The binding site on EsxD, a type VII secretion protein from Mycobacteriaceae, poses a problem of mixed chemistry. Its helices present a long strip of aliphatic side chains, interspersed with histidines, a tyrosine and acidic residues. A binder has to cover the greasy surface without stranding polar groups away from water or a hydrogen-bonding partner.

Target sequence: MAAIVVTPELMRNTASKLGQHIEHAQAIANQYLSDHENILGAGTWDGAGSKASYATAAQIHEDMQKVLIGGTRLTEGLNQAAALMESHESHSEHAFHSLFGGQSA

Starting design, an 84-residue minibinder: MSRKDKLKKDFLDIFEEIVSIIALYKEQEKHTDSPLLKEENRELVKFANRLFKAAKRAFKDVAPDDKKALKKFEKIEKEWKKYQ

The two are predicted to dock like this:
């Protein structure tokens, strides 16, 4: 059983993975709406189509877009937080070396 | 694989990804006492929950009568509910 330690590297890795999930979800949301556009023009998927009208599918797509924009802002926030942690850690490490004279050279 | 089958699979993958994000940040919340990091965690979980709910509406539209896909979704939704 491993404890989770929050580090700048973990936060950046999380931001990277979140960005990948956002891109994946964006592609799926766009394909979902595109398939409803094709149904309006060309008929249904294998005769069974989706249940939603285009207007309803467009609203669902809009709701997903609003959420994904918020996710992008969170990704930016995670990267900014990681940078702040690194700056704080670097400052503390610098003070430590000053106090102990940098033994290695 | 048909376009419809691929879309169903892609939605199921997204639901699993969302639950993984929630599990990670819930575990991190247990191990931090930073108020700022706790707030960021809450915002990440709120994002994940909103995305899950919006994607569920689209998935139900795409797979209204697909018993296999719905059964897979129900398992994932059960995991999601553990974190609610």
């Amino acid at each position: 059983m491993a404890a989770i330690v929050v580090t700048p590297e973990l936060m950046r890795n999380t931001a990277s993975k979140l960005g990948q999930h956002i891109e994946h979800a964006q592609a799926i949301a766009n394909q979902y709406l595109s398939d409803h556009e094709n149904i309006l023009g060309a008929g249904t998927w294998d005769g069974a189509g989706s249940k939603a009208s285009y207007a309803t599918a467009a609203q669902i797509h809009e709701d997903m877009q609003k959420v994904l924009i918020g996710g992008t802002r969170l990704t930016e926030g995670l990267n900014q937080a990681a940078a702040l942690m690194e700056s704080h850690e670097s400052h503390s490490e610098h003070a430590f070396h000053s106090l102990f004279g940098g033994q290695s050279a | 694989m048909s376009r419809k089958d691929k879309l169903k699979k892609d939605f199921l993958d997204i639901f699993e990804e969302i639950v993984s994000i929630i599990a990670l940040y819930k575990e991190q919340e247990k191990h931090t006492d930073s108020p700022l990091l706790k707030e960021e965690n809450r915002e990440l979980v709120k994002f994940a929950n909103r995305l899950f709910k919006a994607a569920k509406r689209a998935f139900k539209d795409v797979a209204p009568d697909d018993k296999k896909a719905l059964k897979k979704f129900e398992k994932i939704e059960k995991e999601w509910k553990k974190y609610q």

All structures and binding changes here are computed by a structure prediction model that assesses each variant's interface; none is measured. Each trial modifies the baseline, the best design so far.

## Trial 1: positions 11 and 44

Phe11Pro+Leu44Ala is expected to reduce affinity greatly. In the baseline, binder Phe11 in helix 1 rests against target Ile28, and Leu44 in helix 2 meets target Leu74 and Leu78. The variant cannot be placed reliably. Proline probably disrupts the helix while alanine removes hydrophobic surface, though their effects cannot be separated.

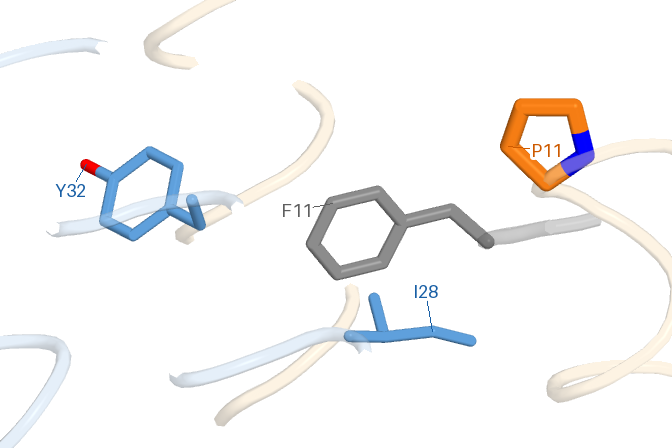
Phe11Pro overlaid on the baseline pose near target Ile28 and Tyr32, with the old side chain gray, the new one orange and target residues blue. In every panel, a dashed line is a polar contact in that particular model; the description keeps to bonds found in a majority of the models.

## Trial 2: positions 25 and 40

With Tyr25Gln+Glu40Leu, predicted binding is weaker. Gln25 keeps tyrosine's contact with target Thr14 and adds a hydrogen bond, while Leu40 settles against target Leu78, which glutamate only grazed. However, binder Leu44, Leu51 and Pro64 lose their respective contacts with target Leu78, Leu68 and Lys51, which may outweigh the gains.

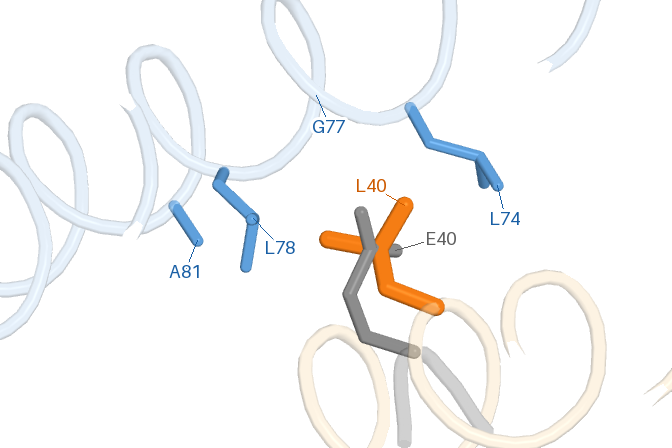
Glu40Leu beside target Leu74, Gly77, Leu78 and Ala81.

## Trial 3: positions 10 and 55

Asp10Tyr+Ala55Tyr is computed to be highly unfavorable. Binder Asp10 lies against target Ile28, and Ala55 just reaches target Met64. No dependable arrangement emerges for the variant, perhaps because one or both rings lack room.

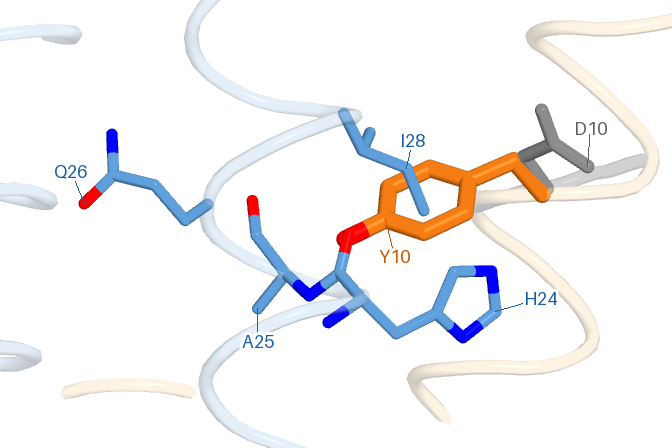
Asp10Tyr overlaid on the baseline pose near target His24, Ala25 and Ile28.

## Trial 4: positions 25 and 44

The modelled interaction gets much weaker with Tyr25Ile+Leu44Phe. The original tyrosine touches target Thr14 and the leucine touches target Leu74 and Leu78, but their replacements cannot be located with confidence. Both remain hydrophobic, suggesting a problem of shape.

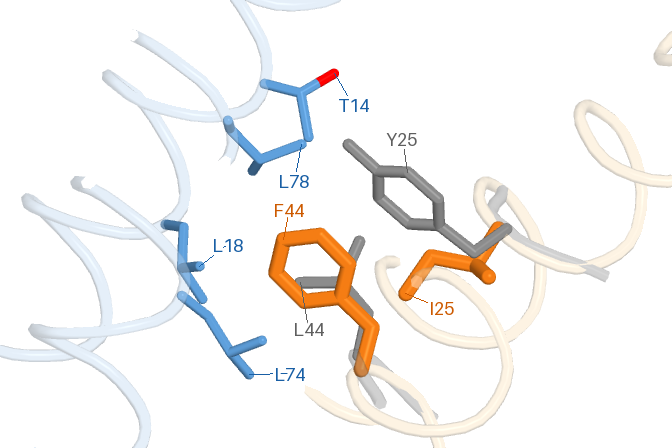
Tyr25Ile+Leu44Phe overlaid on the baseline pose near target Thr14, Leu18, Leu74 and Leu78.

## Trial 5: positions 14 and 28

Ile14Tyr+Gln28Ile is predicted to destabilize the complex severely. Binder Ile14 nestles among target His24, Ala25 and Ile28, while binder Gln28 skims the target's N-terminal region. Tyrosine may be too large for that niche, but the variant's docking is too uncertain to tell.

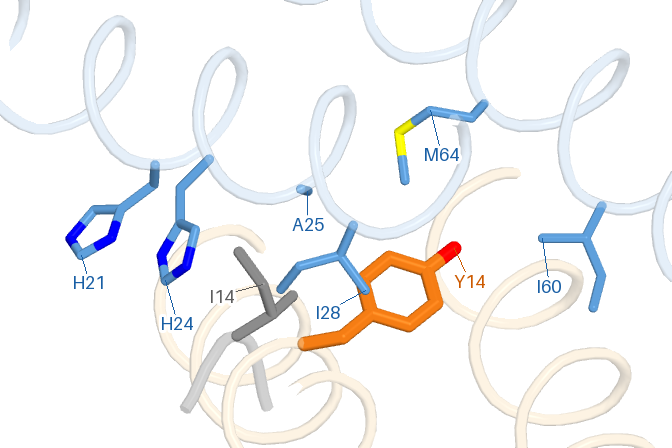
Ile14Tyr with target residues including His21, His24, Ala25 and Ile28.

## Trial 6: positions 57 and 58

Predicted binding is far weaker for Arg57Tyr+Ala58Phe. Binder Arg57 contacts target Ile60 and forms a salt bridge with target Asp63, and Ala58 sits against target Tyr32. The variant finds no convincing placement. Its adjacent rings remove a charge and plausibly crowd a close approach.

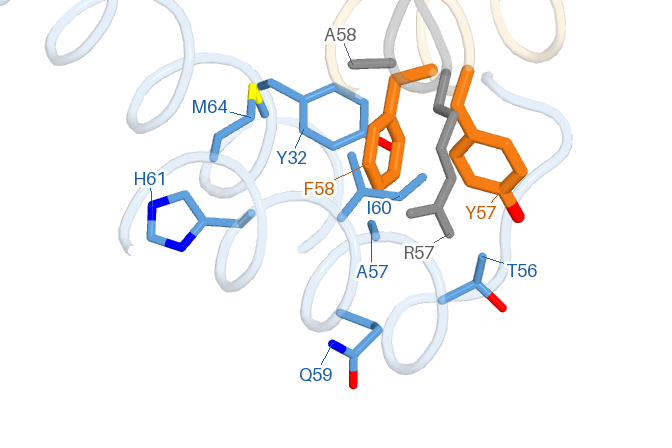
Arg57Tyr+Ala58Phe overlaid on the baseline pose near target Tyr32, Ile60 and Met64.

## Trial 7: positions 44 and 58

Leu44Tyr+Ala58Leu leaves predicted binding about the same. The binder docks differently: Tyr44 meets target Gly77 instead of Leu74 and Leu78, and Leu58 trades target Tyr32 for Ile60, Asp63, Met64 and Val67. Similar outcomes can thus conceal different interfaces. The baseline stays.

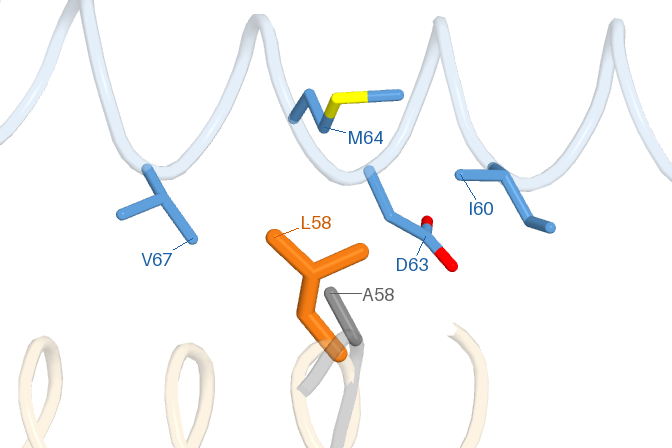
Ala58Leu near target Ile60, Asp63, Met64 and Val67, with the old binder overlaid on the new pose.

## Trial 8: positions 3 and 61

Arg3Lys+Asp61Glu is expected to reduce affinity sharply. Binder Arg3 pairs with target Asp35, while Asp61 hydrogen-bonds to target Tyr32, His36 and the backbone of Lys51 and Ala52. Both charges are preserved, yet the variant has no reliable binding mode. Glutamate's extra methylene may misalign that polar network.

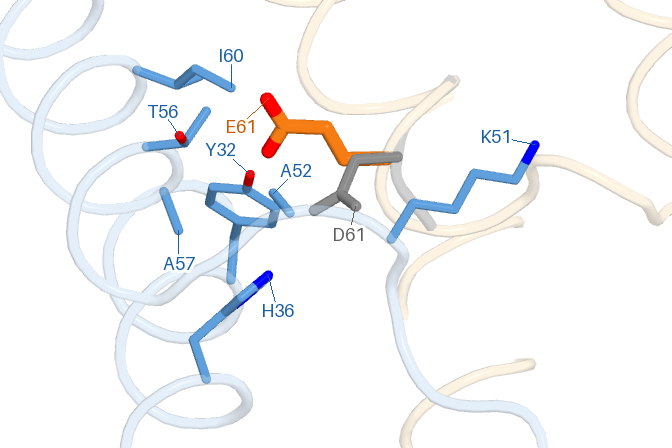
Asp61Glu overlaid on the baseline pose near target Tyr32, His36, Lys51 and Ala52.

## Trial 9: positions 13 and 47

Asp13Gln+Phe47Tyr is computed to be unfavorable. Binder Phe47 lies among target Leu18, Ile22, Val67, Gly71 and Leu74, whereas Tyr47 contacts target Arg73 and Leu74 in a shifted pose. Its hydroxyl is probably costly to bury in the nonpolar pocket. Position 13 goes from brushing target His24 to contacting His21, and binder Asp61 loses its hydrogen bonds to the target backbone.

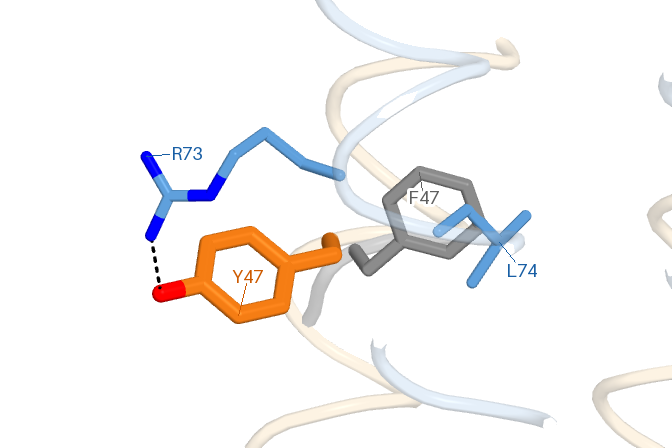
Phe47Tyr near target Arg73 and Leu74, with the old binder overlaid on the new pose.

## Trial 10: positions 40 and 64

With Glu40Lys+Pro64Lys, the modelled interaction gets far weaker. Binder Glu40 lightly touches target Leu74, Gly77 and Leu78, and Pro64, in a loop, leans on target Lys51. The variant's placement is unresolved, so repulsion from target Arg73 or Lys51 is only a possibility.

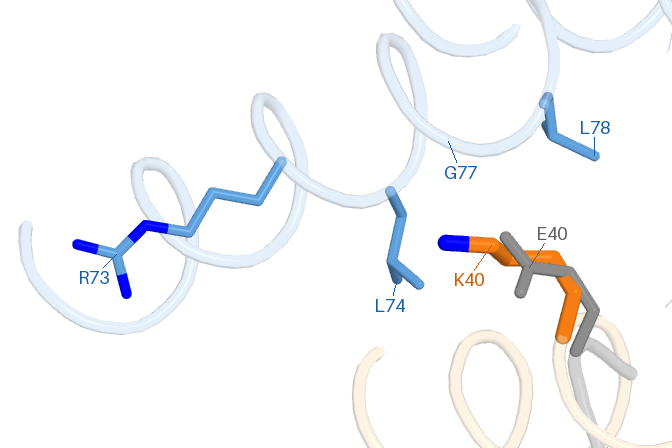
Glu40Lys overlaid on the baseline pose near target Arg73, Leu74, Gly77 and Leu78.

## Trial 11: positions 47 and 61

Phe47Tyr+Asp61Thr is computed to be roughly neutral. Both residues leave their former partners as the binder adopts another pose: Tyr47 hydrogen-bonds to target Arg73, and Thr61 to target Asp63. These bonds may offset the losses, but tyrosine again sits outside phenylalanine's pocket. The starting design remains the baseline.

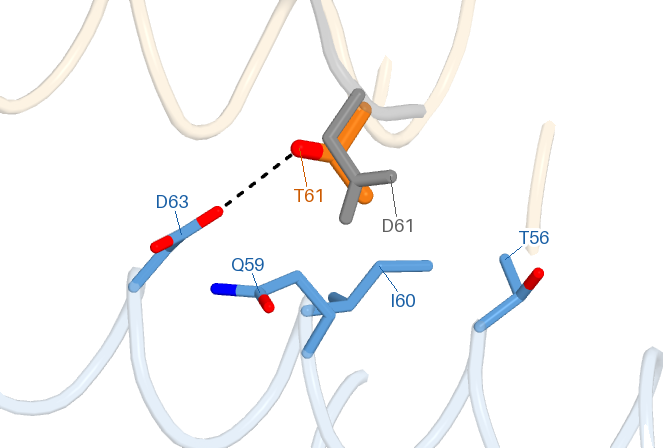
Asp61Thr near target Thr56, Gln59, Ile60 and Asp63, with the old binder overlaid on the new pose.

## Trial 12: positions 14 and 21

Ile14Leu+Ile21Leu is expected to enhance affinity greatly. In helix 1, Leu14 keeps target Ala25 and Ile28 but releases His24, and binder Leu21 still meets target His21. Elsewhere, binder Phe11, His31 and Phe47 gain contacts with target Tyr32, Ile4 and Leu68, respectively.

Leucine branches farther from the backbone than isoleucine and favors helices more, which may help the whole binder seat itself. Neither substitution is tested alone, and both enter the baseline.

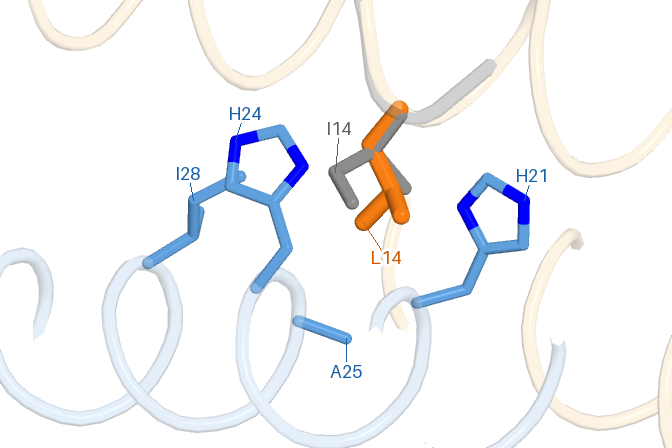
Ile14Leu beside target His21, His24, Ala25 and Ile28.

## Trial 13: positions 40 and 48

Glu40Val+Ala48Asn is predicted to stabilize the complex. In helix 2, Val40 contacts target Leu78 where glutamate touched Gly77, and Asn48 hydrogen-bonds to target His21 where alanine had no consistent partner. Binder Leu44 gains target Leu18, although some contacts disappear, including binder Tyr25 with target Thr14. Either the nonpolar match or the new hydrogen bond could explain the gain, and both substitutions are carried forward.

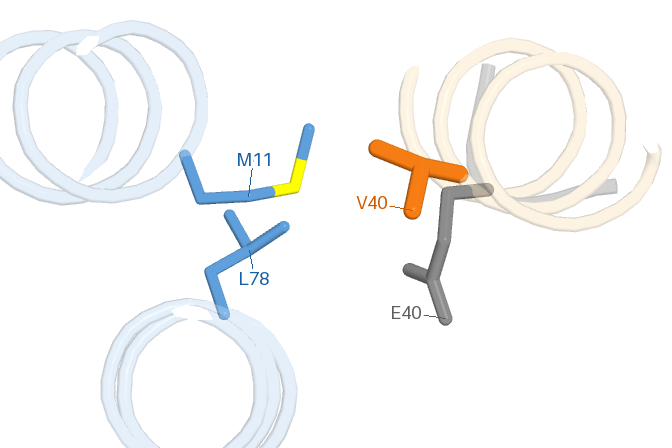
Glu40Val near target Met11 and Leu78, with the old binder overlaid on the new pose.

## Trial 14: positions 3 and 31

Expected affinity hardly changes with Arg3Lys+His31Asn, so the baseline stands. Lys3 loses the salt bridge to target Asp35. Asn31 gives up target Met1 but keeps the backbone-to-backbone hydrogen bond with target Ile4, which requires no particular side chain. Lysine's tolerance here points toward Asp61Glu as the problem in trial 8, though the backgrounds differ.

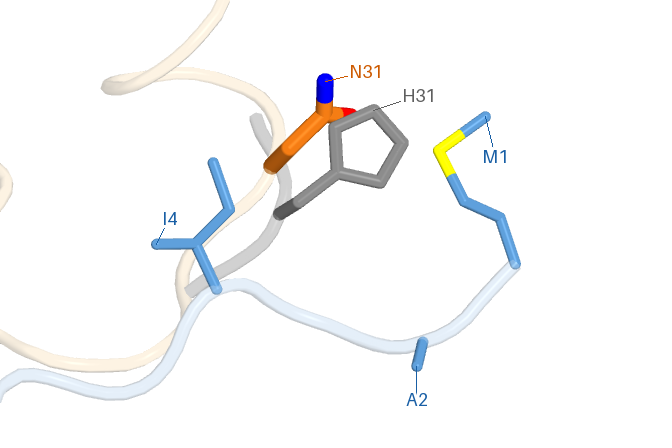
His31Asn beside target Met1, Ala2 and Ile4.

## Trial 15: positions 50 and 57

Arg50Met+Arg57Met leaves the modelled interaction essentially unchanged and is not kept. Met50 and Met57 preserve the arginines' contacts with target Val67 and Ile60, while the salt bridge to target Asp63 vanishes. The arginines' hydrocarbon stems may matter more here than their charges.

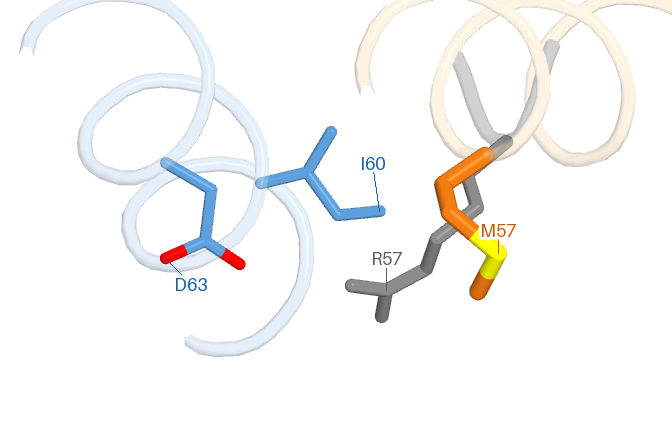
Arg57Met beside target Ile60 and Asp63.

## Trial 16: positions 44 and 62

Predicted binding is much weaker with Leu44Phe+Val62Asn. Phe44 exchanges target Leu18 for Thr14, Leu74 and Leu78, while Asn62 only grazes target Tyr32, valine's former partner. The pose shifts, and binder Leu7 and Phe11 also lose that tyrosine. Added bulk at one end and lost hydrophobicity at the other may together unseat the binder.

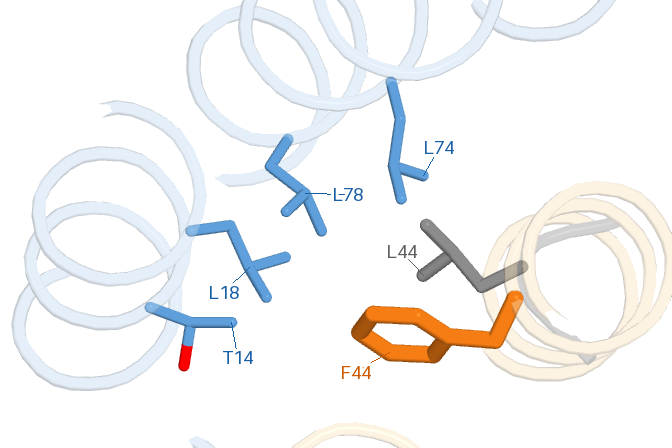
Leu44Phe near target Thr14, Leu18, Leu74 and Leu78, with the old binder overlaid on the new pose.

## What the target wants

The best design comes from trial 13 and carries Ile14Leu+Ile21Leu+Glu40Val+Ala48Asn, with far stronger predicted binding than the start.

Final sequence: MSRKDKLKKDFLDLFEEIVSLIALYKEQEKHTDSPLLKEVNRELVKFNNRLFKAAKRAFKDVAPDDKKALKKFEKIEKEWKKYQ

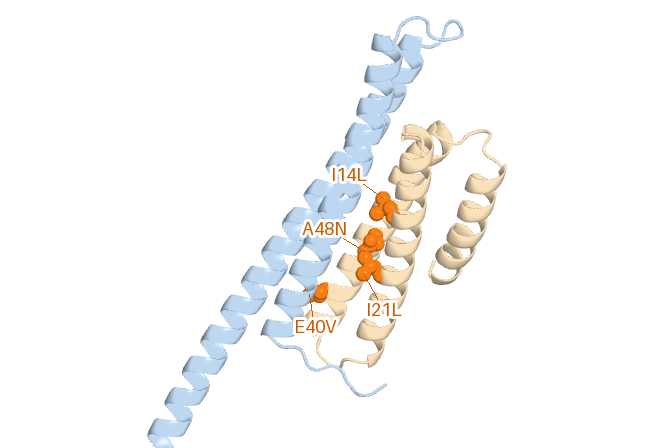
The final complex, with the target pale blue, the binder pale orange and side chains that differ from the start as orange spheres.

The predictions favor a closely fitted hydrophobic face: leucines at binder positions 14 and 21, Phe11 against target Ile28 and Tyr32, Leu44 against target Leu18, and Phe47 among target Leu18, Val67, Leu68 and Gly71. Compact nonpolar residues suit binder positions 40, 58 and 62. Polar partners complete the surface, with binder Glu17 and Asn48 bonding to target His21, and binder Asp61 to target Tyr32 and His36. The salt bridges from binder positions 3 and 57 appear dispensable.

Because the substitutions come in pairs, the warnings are inferences. The predictions argue against proline within helix 1, a hydroxyl on the ring at binder position 47, a longer acid at 61, and new aromatic bulk at 14, 44, 55 or 58, all of which accompany a displaced or uncertain pose.